User: The target is a winged helix-turn-helix transcriptional regulator from Desulfobulbaceae, possibly just one domain of it: MNDHDVENVAALLKTMAHPIRLKILCLLQDREMTVGEIRDEVKTTNANVSQHLSILRNKDIISFRKDANFIFNKIADPRIIDLMATMKTTFCPED

The starting binder is a nanobody: QVQLVESGGGLVQPGRSLRLSCAASGYTISKHSTAWYRQAPGKQRELVASIYSDGSTEYADSVKGRFTISRDNGKNTVYLQMNSLKPEDTAVYYCNVGARGYWGQGTQVTVSS

Computed backbone of the complex, before any changes:
């Protein structure tokens, strides 16, 4: 792979390498979720969830979809969905 | 084991009211978010109202001022009070706990003259 691709993949992995951000991505691999739903499942503060969502959004890992007045977070890149599924299968033998 | 039992649906005339209930067991609703979704025939399921663990609520614009989500932690039950019902509120209503895919079979609400 060229040096540009290596740098992009390394940056992606660095962004994902946080327990809270990995848990957010695990939740989102199956469905879209509001911020409040994510906060309640991750069991952390509003400020901490918002910070981690901003980090993921700034790297285009997640995006927002507005439905009426609700804002749903979702994984923006289907390759990340595939990566999360592979990591789950490889490292979490019980589904 | 988590179980959700939705009830309170029916056939009503426009302008009338219904109260939906979602009784949960095997799960403590005050520690998680609970939401009501609805699905009309031929349409995608849509979020109608949410109540979060801290007691805050959110509503779809189409139901604000007419619908109220609430909970009774002692009964481990979430409610949707639906006032001023319109034909466009016709749908199967589902409750969802913790955004985890815990769903009941739904309760039909039909608003028709």
């Amino acid at each position: 792979m060229n040096d540009h691709d290596v740098e992009n993949v390394a940056a992606l992995l660095k962004t994902m390498a946080h327990p809270i951000r990995l848990k957010i991505l695990c939740l989102l691999q199956d469905r879209e979720m509001t911020v409040g739903e994510i906060r309640d499942e991750v069991k952390t503060t509003n400020a901490n969830v918002s910070q981690h969502l901003s980090i993921l959004r700034n790297k285009d890992i997640i995006s927002f979809r507005k439905d009426a007045n609700f804002i749903f977070n979702k994984i923006a890149d289907p390759r990340i969905i595939d990566l999360m599924a592979t990591m789950k299968t490889t490292f979490c033998p019980e589904d | 084991q988590v179980q959700l039992v939705e009830s309170g649906g029916g056939l009503v005339q426009p302008g009338r009211s219904l109260r939906l209930s979602c009784a949960a067991s095997g799960y403590t609703i005050s520690k998680h978010s609970t939401a009501w979704y609805r699905q009309a025939p031929g349409k995608q399921r849509e979020l109608v109202a949410s109540i979060y663990s801290d007691g805050s609520t959110e509503y779809a614009d189409s139901v604000k001022g007419r619908f109220t989500i609430s909970r009774d932690n002692g009964k481990n039950t979430v409610y949707l009070q639906m006032n001023s019902l319109k034909p466009e509120d016709t749908a199967v209503y589902y409750c969802n706990v913790g955004a985890r895919g815990y769903w009941g079979q739904g309760t039909q609400v039909t608003v028709s003259s």

With each chain numbered sequentially, rather than by an antibody scheme, where does the binder sit?

Advisor: All structures and binding effects here are inferred by computation, not observed. The site spans the target's helical G36, E37, R39, D40 and E41, strand residues R65, F70 and F72, and loop residues R31 to T34, K43 and N69.

The binder's CDR1 and CDR2 lie along the acidic helix, while R100 in CDR3 forms a salt bridge with target E41. Framework L47 rests on the target's F70 and F72, and binder Y59 and D61 hydrogen-bond to its N69. This design is the current lead until a variant beats it.

User: Is predicted binding enhanced by the G98→T variant, in the binder's CDR3?

Advisor: No, it is essentially unaltered. The glycine only grazes target E41. Threonine packs against the target's M33 and E37, hydrogen-bonds to E37 and makes a backbone hydrogen bond with R31. The added contacts bring no clear benefit, so the change is not kept.

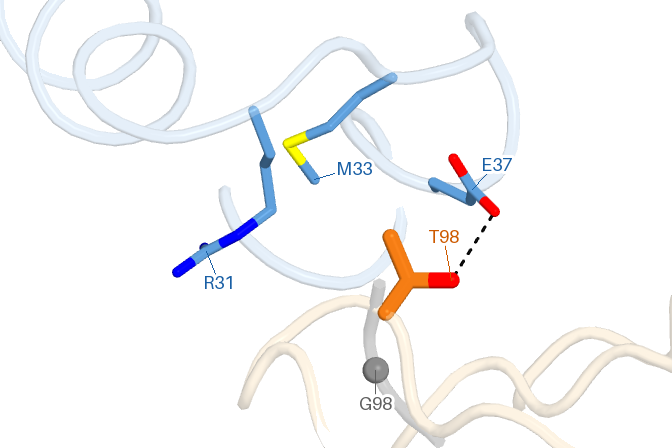
G98→T beside target R31, M33 and E37, with the old binder overlaid on the new pose, the old side chain gray, the new one orange and target residues blue. The close-ups each come from a single predicted structure, whose polar contacts are dashed; some don't hold up in repeat predictions, and the text doesn't count them.

User: Is Y59→S, in CDR2, expected to increase affinity for the target?

Advisor: No; no change is expected. Both residues hydrogen-bond to target N69 through the backbone, which suggests the ring is dispensable. Binder S33 also picks up packing on target E37, but the current lead stands.

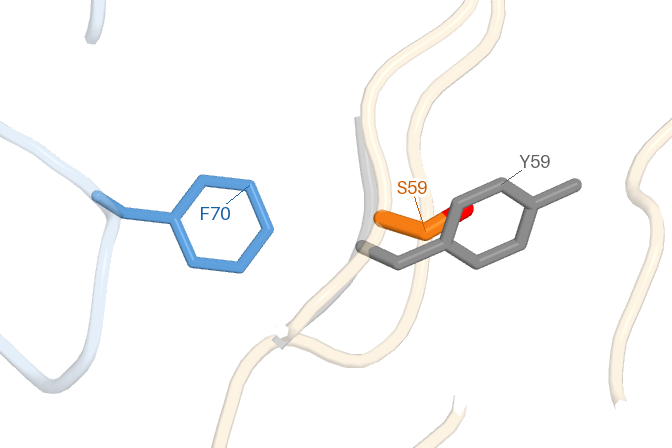
Y59→S, shown with target F70.

User: With R100→E in CDR3, is modelled binding tightened or loosened?

Advisor: Loosened, by the look of it, and the variant cannot be placed reliably on the target. Arginine pairs with target E41. Glutamate removes that salt bridge and probably brings repulsion from the acidic helix. Arginine stays.

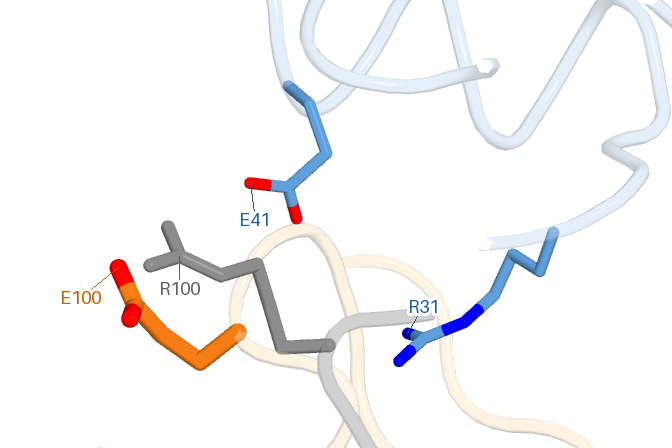
R100→E near target R31 and E41, with the variant overlaid on the earlier pose.

User: Predicted gain, loss or no change from Y27→K in CDR1?

Advisor: No change. Tyrosine only brushes target E41, and lysine finds no lasting partner, although binder S33 again settles against target E37. A positive charge seems to add little this far out on the rim, and it is not adopted.

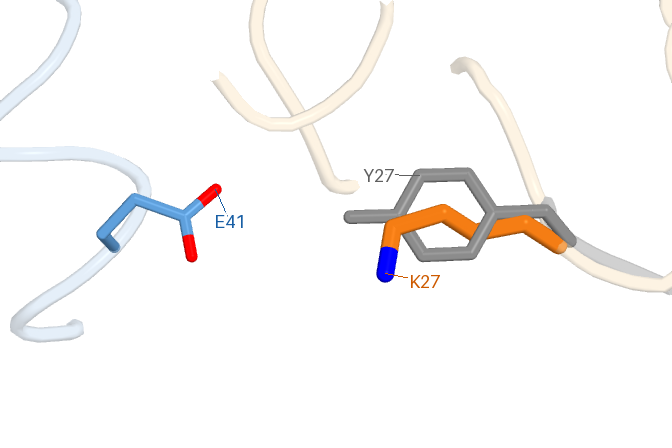
Y27→K, shown with target E41.

User: Does Y59→N enhance binding in the prediction?

Advisor: No, binding is about the same, and so the current lead stays. Asparagine keeps the backbone hydrogen bond to target N69, just as tyrosine and serine do. The main chain appears to do the work here.

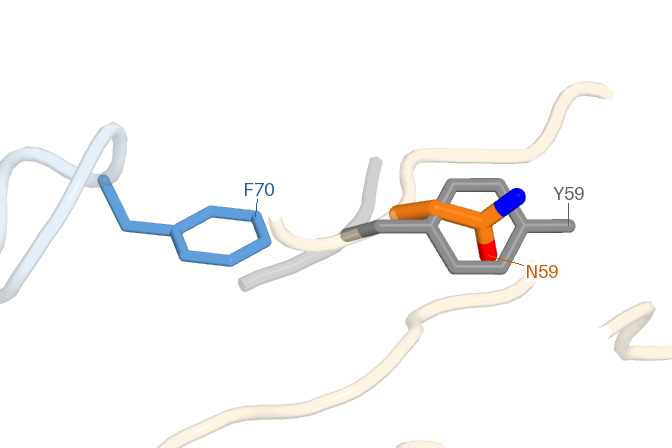
Y59→N, shown with target F70.

User: Should we expect higher affinity from A99→G in CDR3?

Advisor: No; no change is expected. Alanine's methyl group rests on target M33, whereas glycine only skims the target's L27, R31, M33, E37 and E41. Losing that small contact seems to cost little, and the current lead keeps alanine.

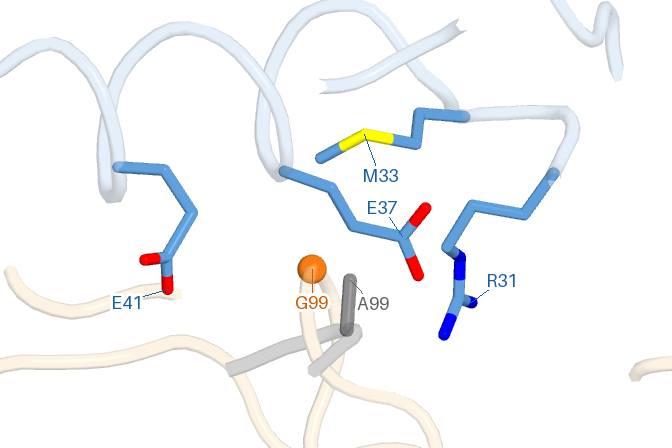
A99→G among target R31, M33, E37 and E41.

User: Does S53→M, in CDR2, tighten or loosen predicted binding?

Advisor: It tightens it, by the look of it. Serine hydrogen-bonds to target D40 through both backbone and side chain. Methionine keeps the backbone bond and trades the other for packing on D40. Its flexible chain may cover this surface more usefully than a small hydroxyl, which water can readily compete for. This variant becomes the current lead.

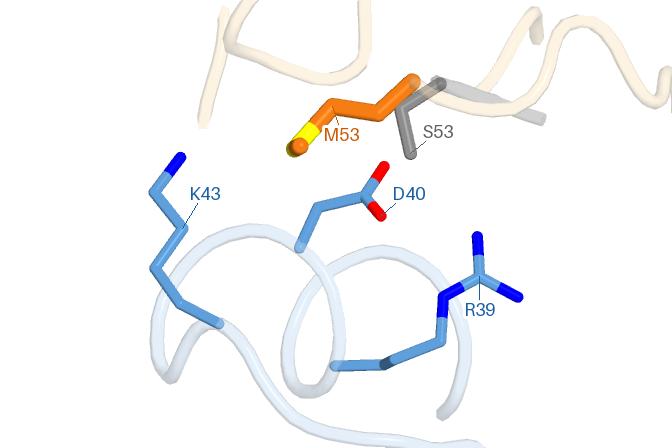
S53→M beside target R39, D40 and K43.

User: Gain, loss or no change in computed binding from M53→Y?

Advisor: A large loss. Methionine's packing and backbone bond at target D40 give way to a complex with no dependable pose. A rigid ring may not fit where serine and the pliable methionine both do. Methionine stays.

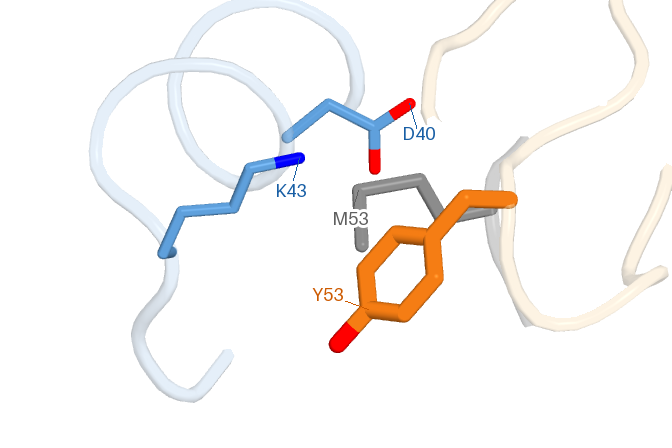
M53→Y beside target D40 and K43.

User: Is modelled binding enhanced by Y52→L, also in CDR2?

Advisor: No, it is greatly diminished. Tyrosine hydrogen-bonds to target T34 and lies against G36 and E37, where glycine's lack of a side chain leaves room for a flat ring. Leucine has neither that shape nor a hydroxyl, which may be why its placement is uncertain. It is dropped.

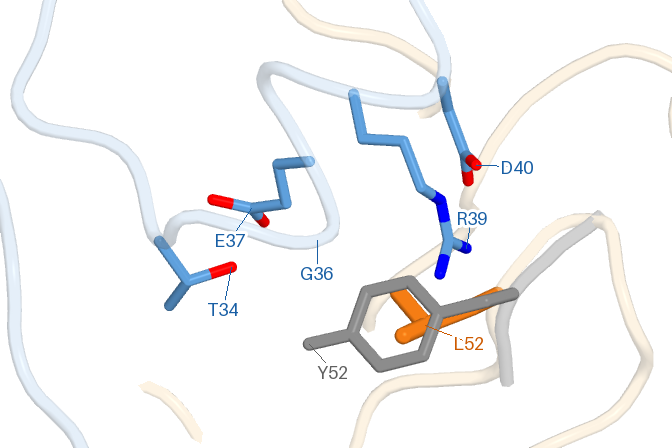
Y52→L among target T34, G36, E37, R39 and D40.

User: Is S33→R, in the binder's CDR1, expected to raise affinity?

Advisor: No; a steep decrease is expected. In the current lead, serine lightly touches target E37 and D40. Arginine would complement their charge, yet no trustworthy pose emerges, perhaps because there is too little room. Serine is retained.

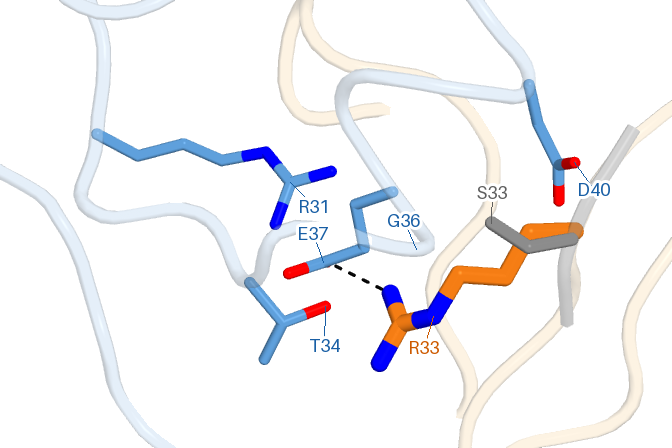
S33→R among target R31, T34, G36, E37 and D40.

User: With G101→D in CDR3, does the predicted grip tighten or loosen?

Advisor: It loosens sharply, it seems. Glycine just reaches target R31, and although aspartate could in principle pair with that arginine, the variant has no convincing pose. The contacts don't explain this, though extra negative charge near an acidic patch may contribute. The change is discarded.

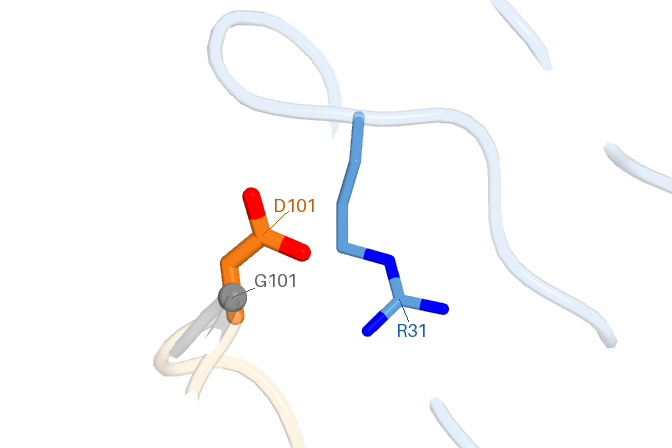
G101→D near target R31, with the variant overlaid on the earlier pose.

User: Is the forecast for D54→S, in CDR2, a gain, a loss or no change?

Advisor: A loss. Aspartate makes glancing contact with target R39, and serine holds no steady contact at all, so a charge attraction may be lost. Elsewhere, binder A99 gains a backbone hydrogen bond to target R31, while binder R100 comes near the target's K88, also positive. Aspartate stays.

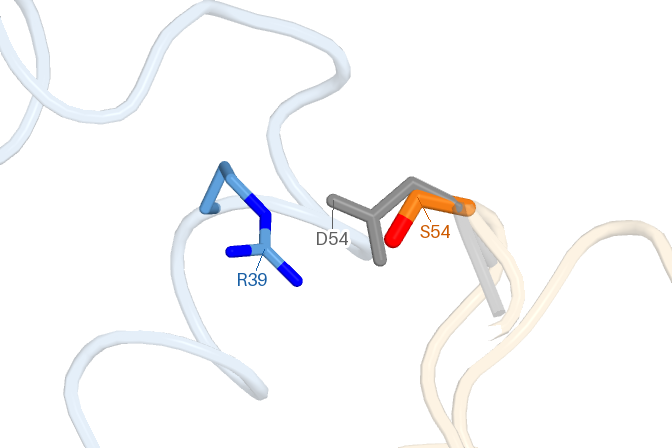
D54→S, shown with target R39.

User: Does the S33→Y variant enhance computed binding?

Advisor: No, it is much diminished. Serine's light touch on target E37 and D40 is replaced by no reliable placement. Since arginine and tyrosine differ in charge but share bulk, crowding is the likelier cause. The current lead is unchanged.

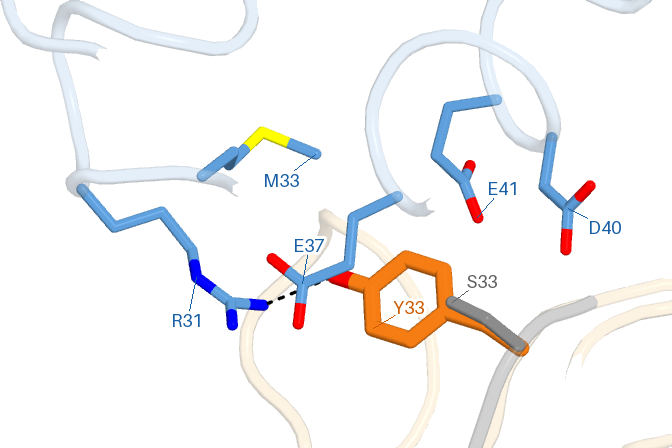
S33→Y among target R31, M33, E37, D40 and E41.

User: Is A99→G expected to increase affinity now that the binder carries M53?

Advisor: Yes, an increase is expected. Alanine here packs on target M33 and E41; glycine gives that up and makes a backbone hydrogen bond to target R31, perhaps because the loop can bend more freely. The same change is neutral in the starting design, so its value appears to depend on context. The current lead now carries M53 and G99.

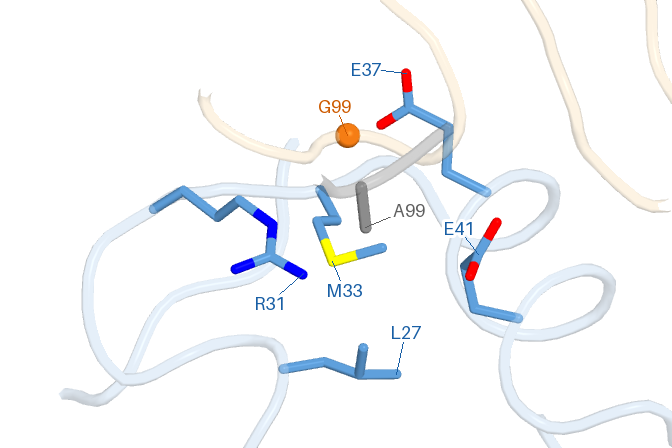
A99→G among target L27, R31, M33, E37 and E41.

User: Tighter or looser, in the model, with K31→W in the binder's CDR1?

Advisor: Far looser, apparently. Lysine's backbone hydrogen-bonds to target K43, and with tryptophan the pose becomes uncertain. A backbone contact alone doesn't explain that; the ring's bulk or the missing positive charge could be responsible. Lysine stays.

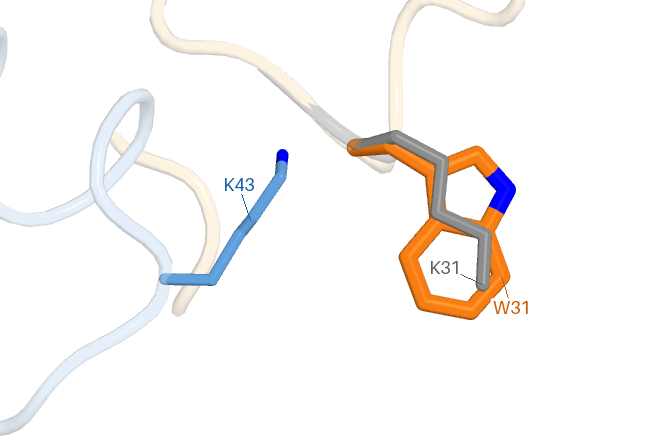
K31→W near target K43, with the variant overlaid on the earlier pose.

User: Predicted gain, loss or no change from Y52→S?

Advisor: A heavy loss, with no credible pose. In the current lead, tyrosine hydrogen-bonds to target T34 and covers G36, E37 and D40. Serine has a hydroxyl but is presumably too short to do either job. It is not kept.

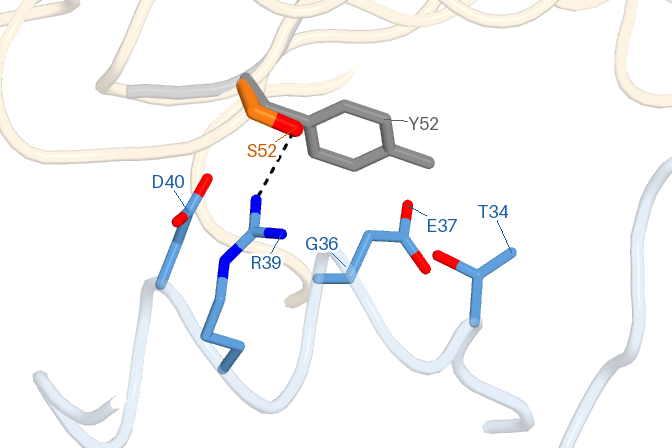
Y52→S among target T34, G36, E37, R39 and D40.

User: Is binding predicted to be enhanced by D54→W?

Advisor: No, it is strongly diminished. Aspartate sits at the edge of target R39, while the tryptophan variant cannot be positioned with confidence. Like serine, it removes the negative charge, and its bulk may explain the steeper drop. The current lead holds.

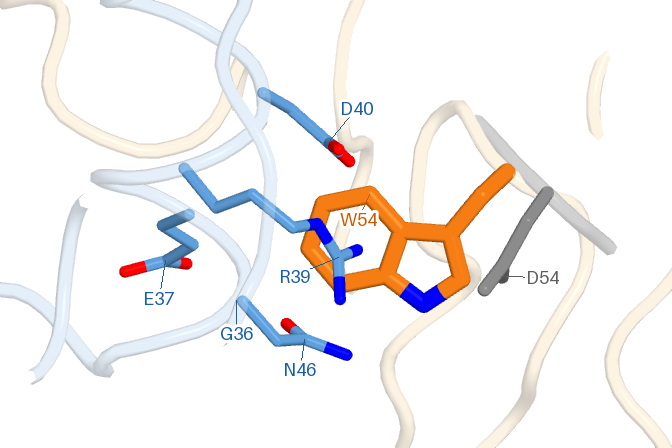
D54→W near target G36, E37, R39, D40 and N46, with the variant overlaid on the earlier pose.

User: Is an increase in affinity expected from G101→K?

Advisor: Yes, an increase is expected. Glycine has no stable contact in the current lead, whereas lysine packs against target R31. Both are positive, so the benefit plausibly comes from their hydrocarbon stems meeting, or from a charge that suits the wider acidic patch better than aspartate's. It comes despite binder H32 losing its packing on target E41 and binder R100 approaching the like-charged target R65. This variant becomes the current lead.

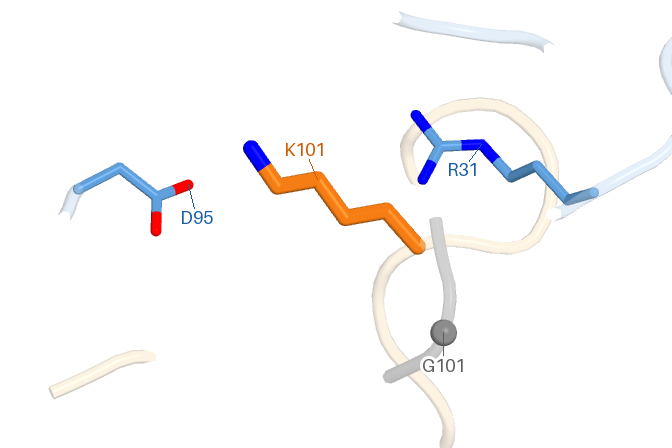
G101→K, shown with target R31 and D95.

User: With Y52→N, is predicted binding tightened or loosened?

Advisor: Loosened, by the look of it. Tyrosine's bond to target T34 and its packing on G36, E37 and D40 shrink to faint contact with G36, R39 and D40. Binder S33 gains a hydrogen bond to target D40, seemingly too little to replace the ring. Tyrosine stays.

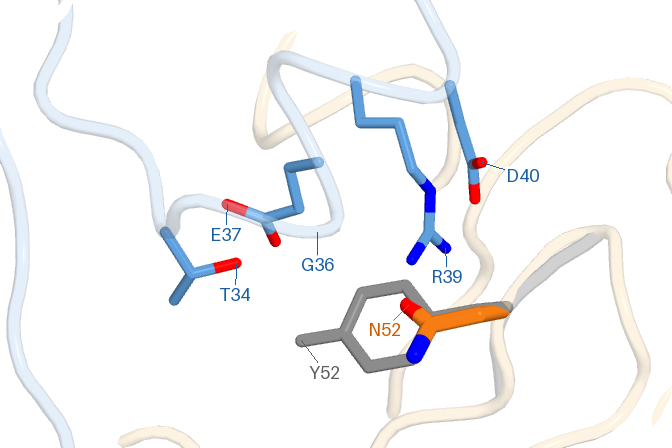
Y52→N among target T34, G36, E37, R39 and D40.

User: Which design comes out best overall?

Advisor: The one carrying S53→M, A99→G and G101→K: QVQLVESGGGLVQPGRSLRLSCAASGYTISKHSTAWYRQAPGKQRELVASIYMDGSTEYADSVKGRFTISRDNGKNTVYLQMNSLKPEDTAVYYCNVGGRKYWGQGTQVTVSS

It is predicted to bind far better than the start, though its modelled interface is only moderately certain.

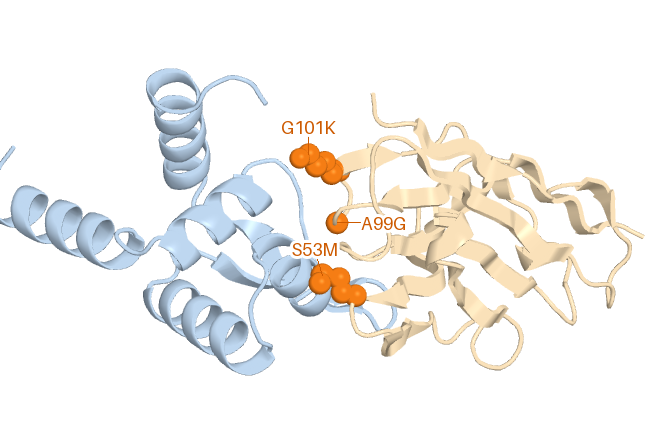
The whole final complex, with the target pale blue, the binder pale orange and side chains that differ from the start as orange spheres.

User: What does this target want from a binder?

Advisor: The predictions favor close coverage of its acidic helix. On the binder, that means tyrosine at 52, reaching target T34 and lying across G36, E37 and D40, flexible methionine at 53 against D40, and small serine at 33. Aspartate is preferred at 54, near target R39, and lysine over tryptophan at 31.

In CDR3, they favor glycine at 99 once M53 is present and lysine at 101, both meeting target R31. Arginine beats glutamate at 100, although its original salt bridge is absent from the final model. Binder L47 and A60 pack on the target's aromatic patch around F70, but are untested; position 59 tolerates different side chains because it binds through its backbone.

The predictions argue against bulky rings at binder positions 31, 33, 53 and 54, arginine at 33, acids at 100 and 101, and giving up the tyrosine at 52.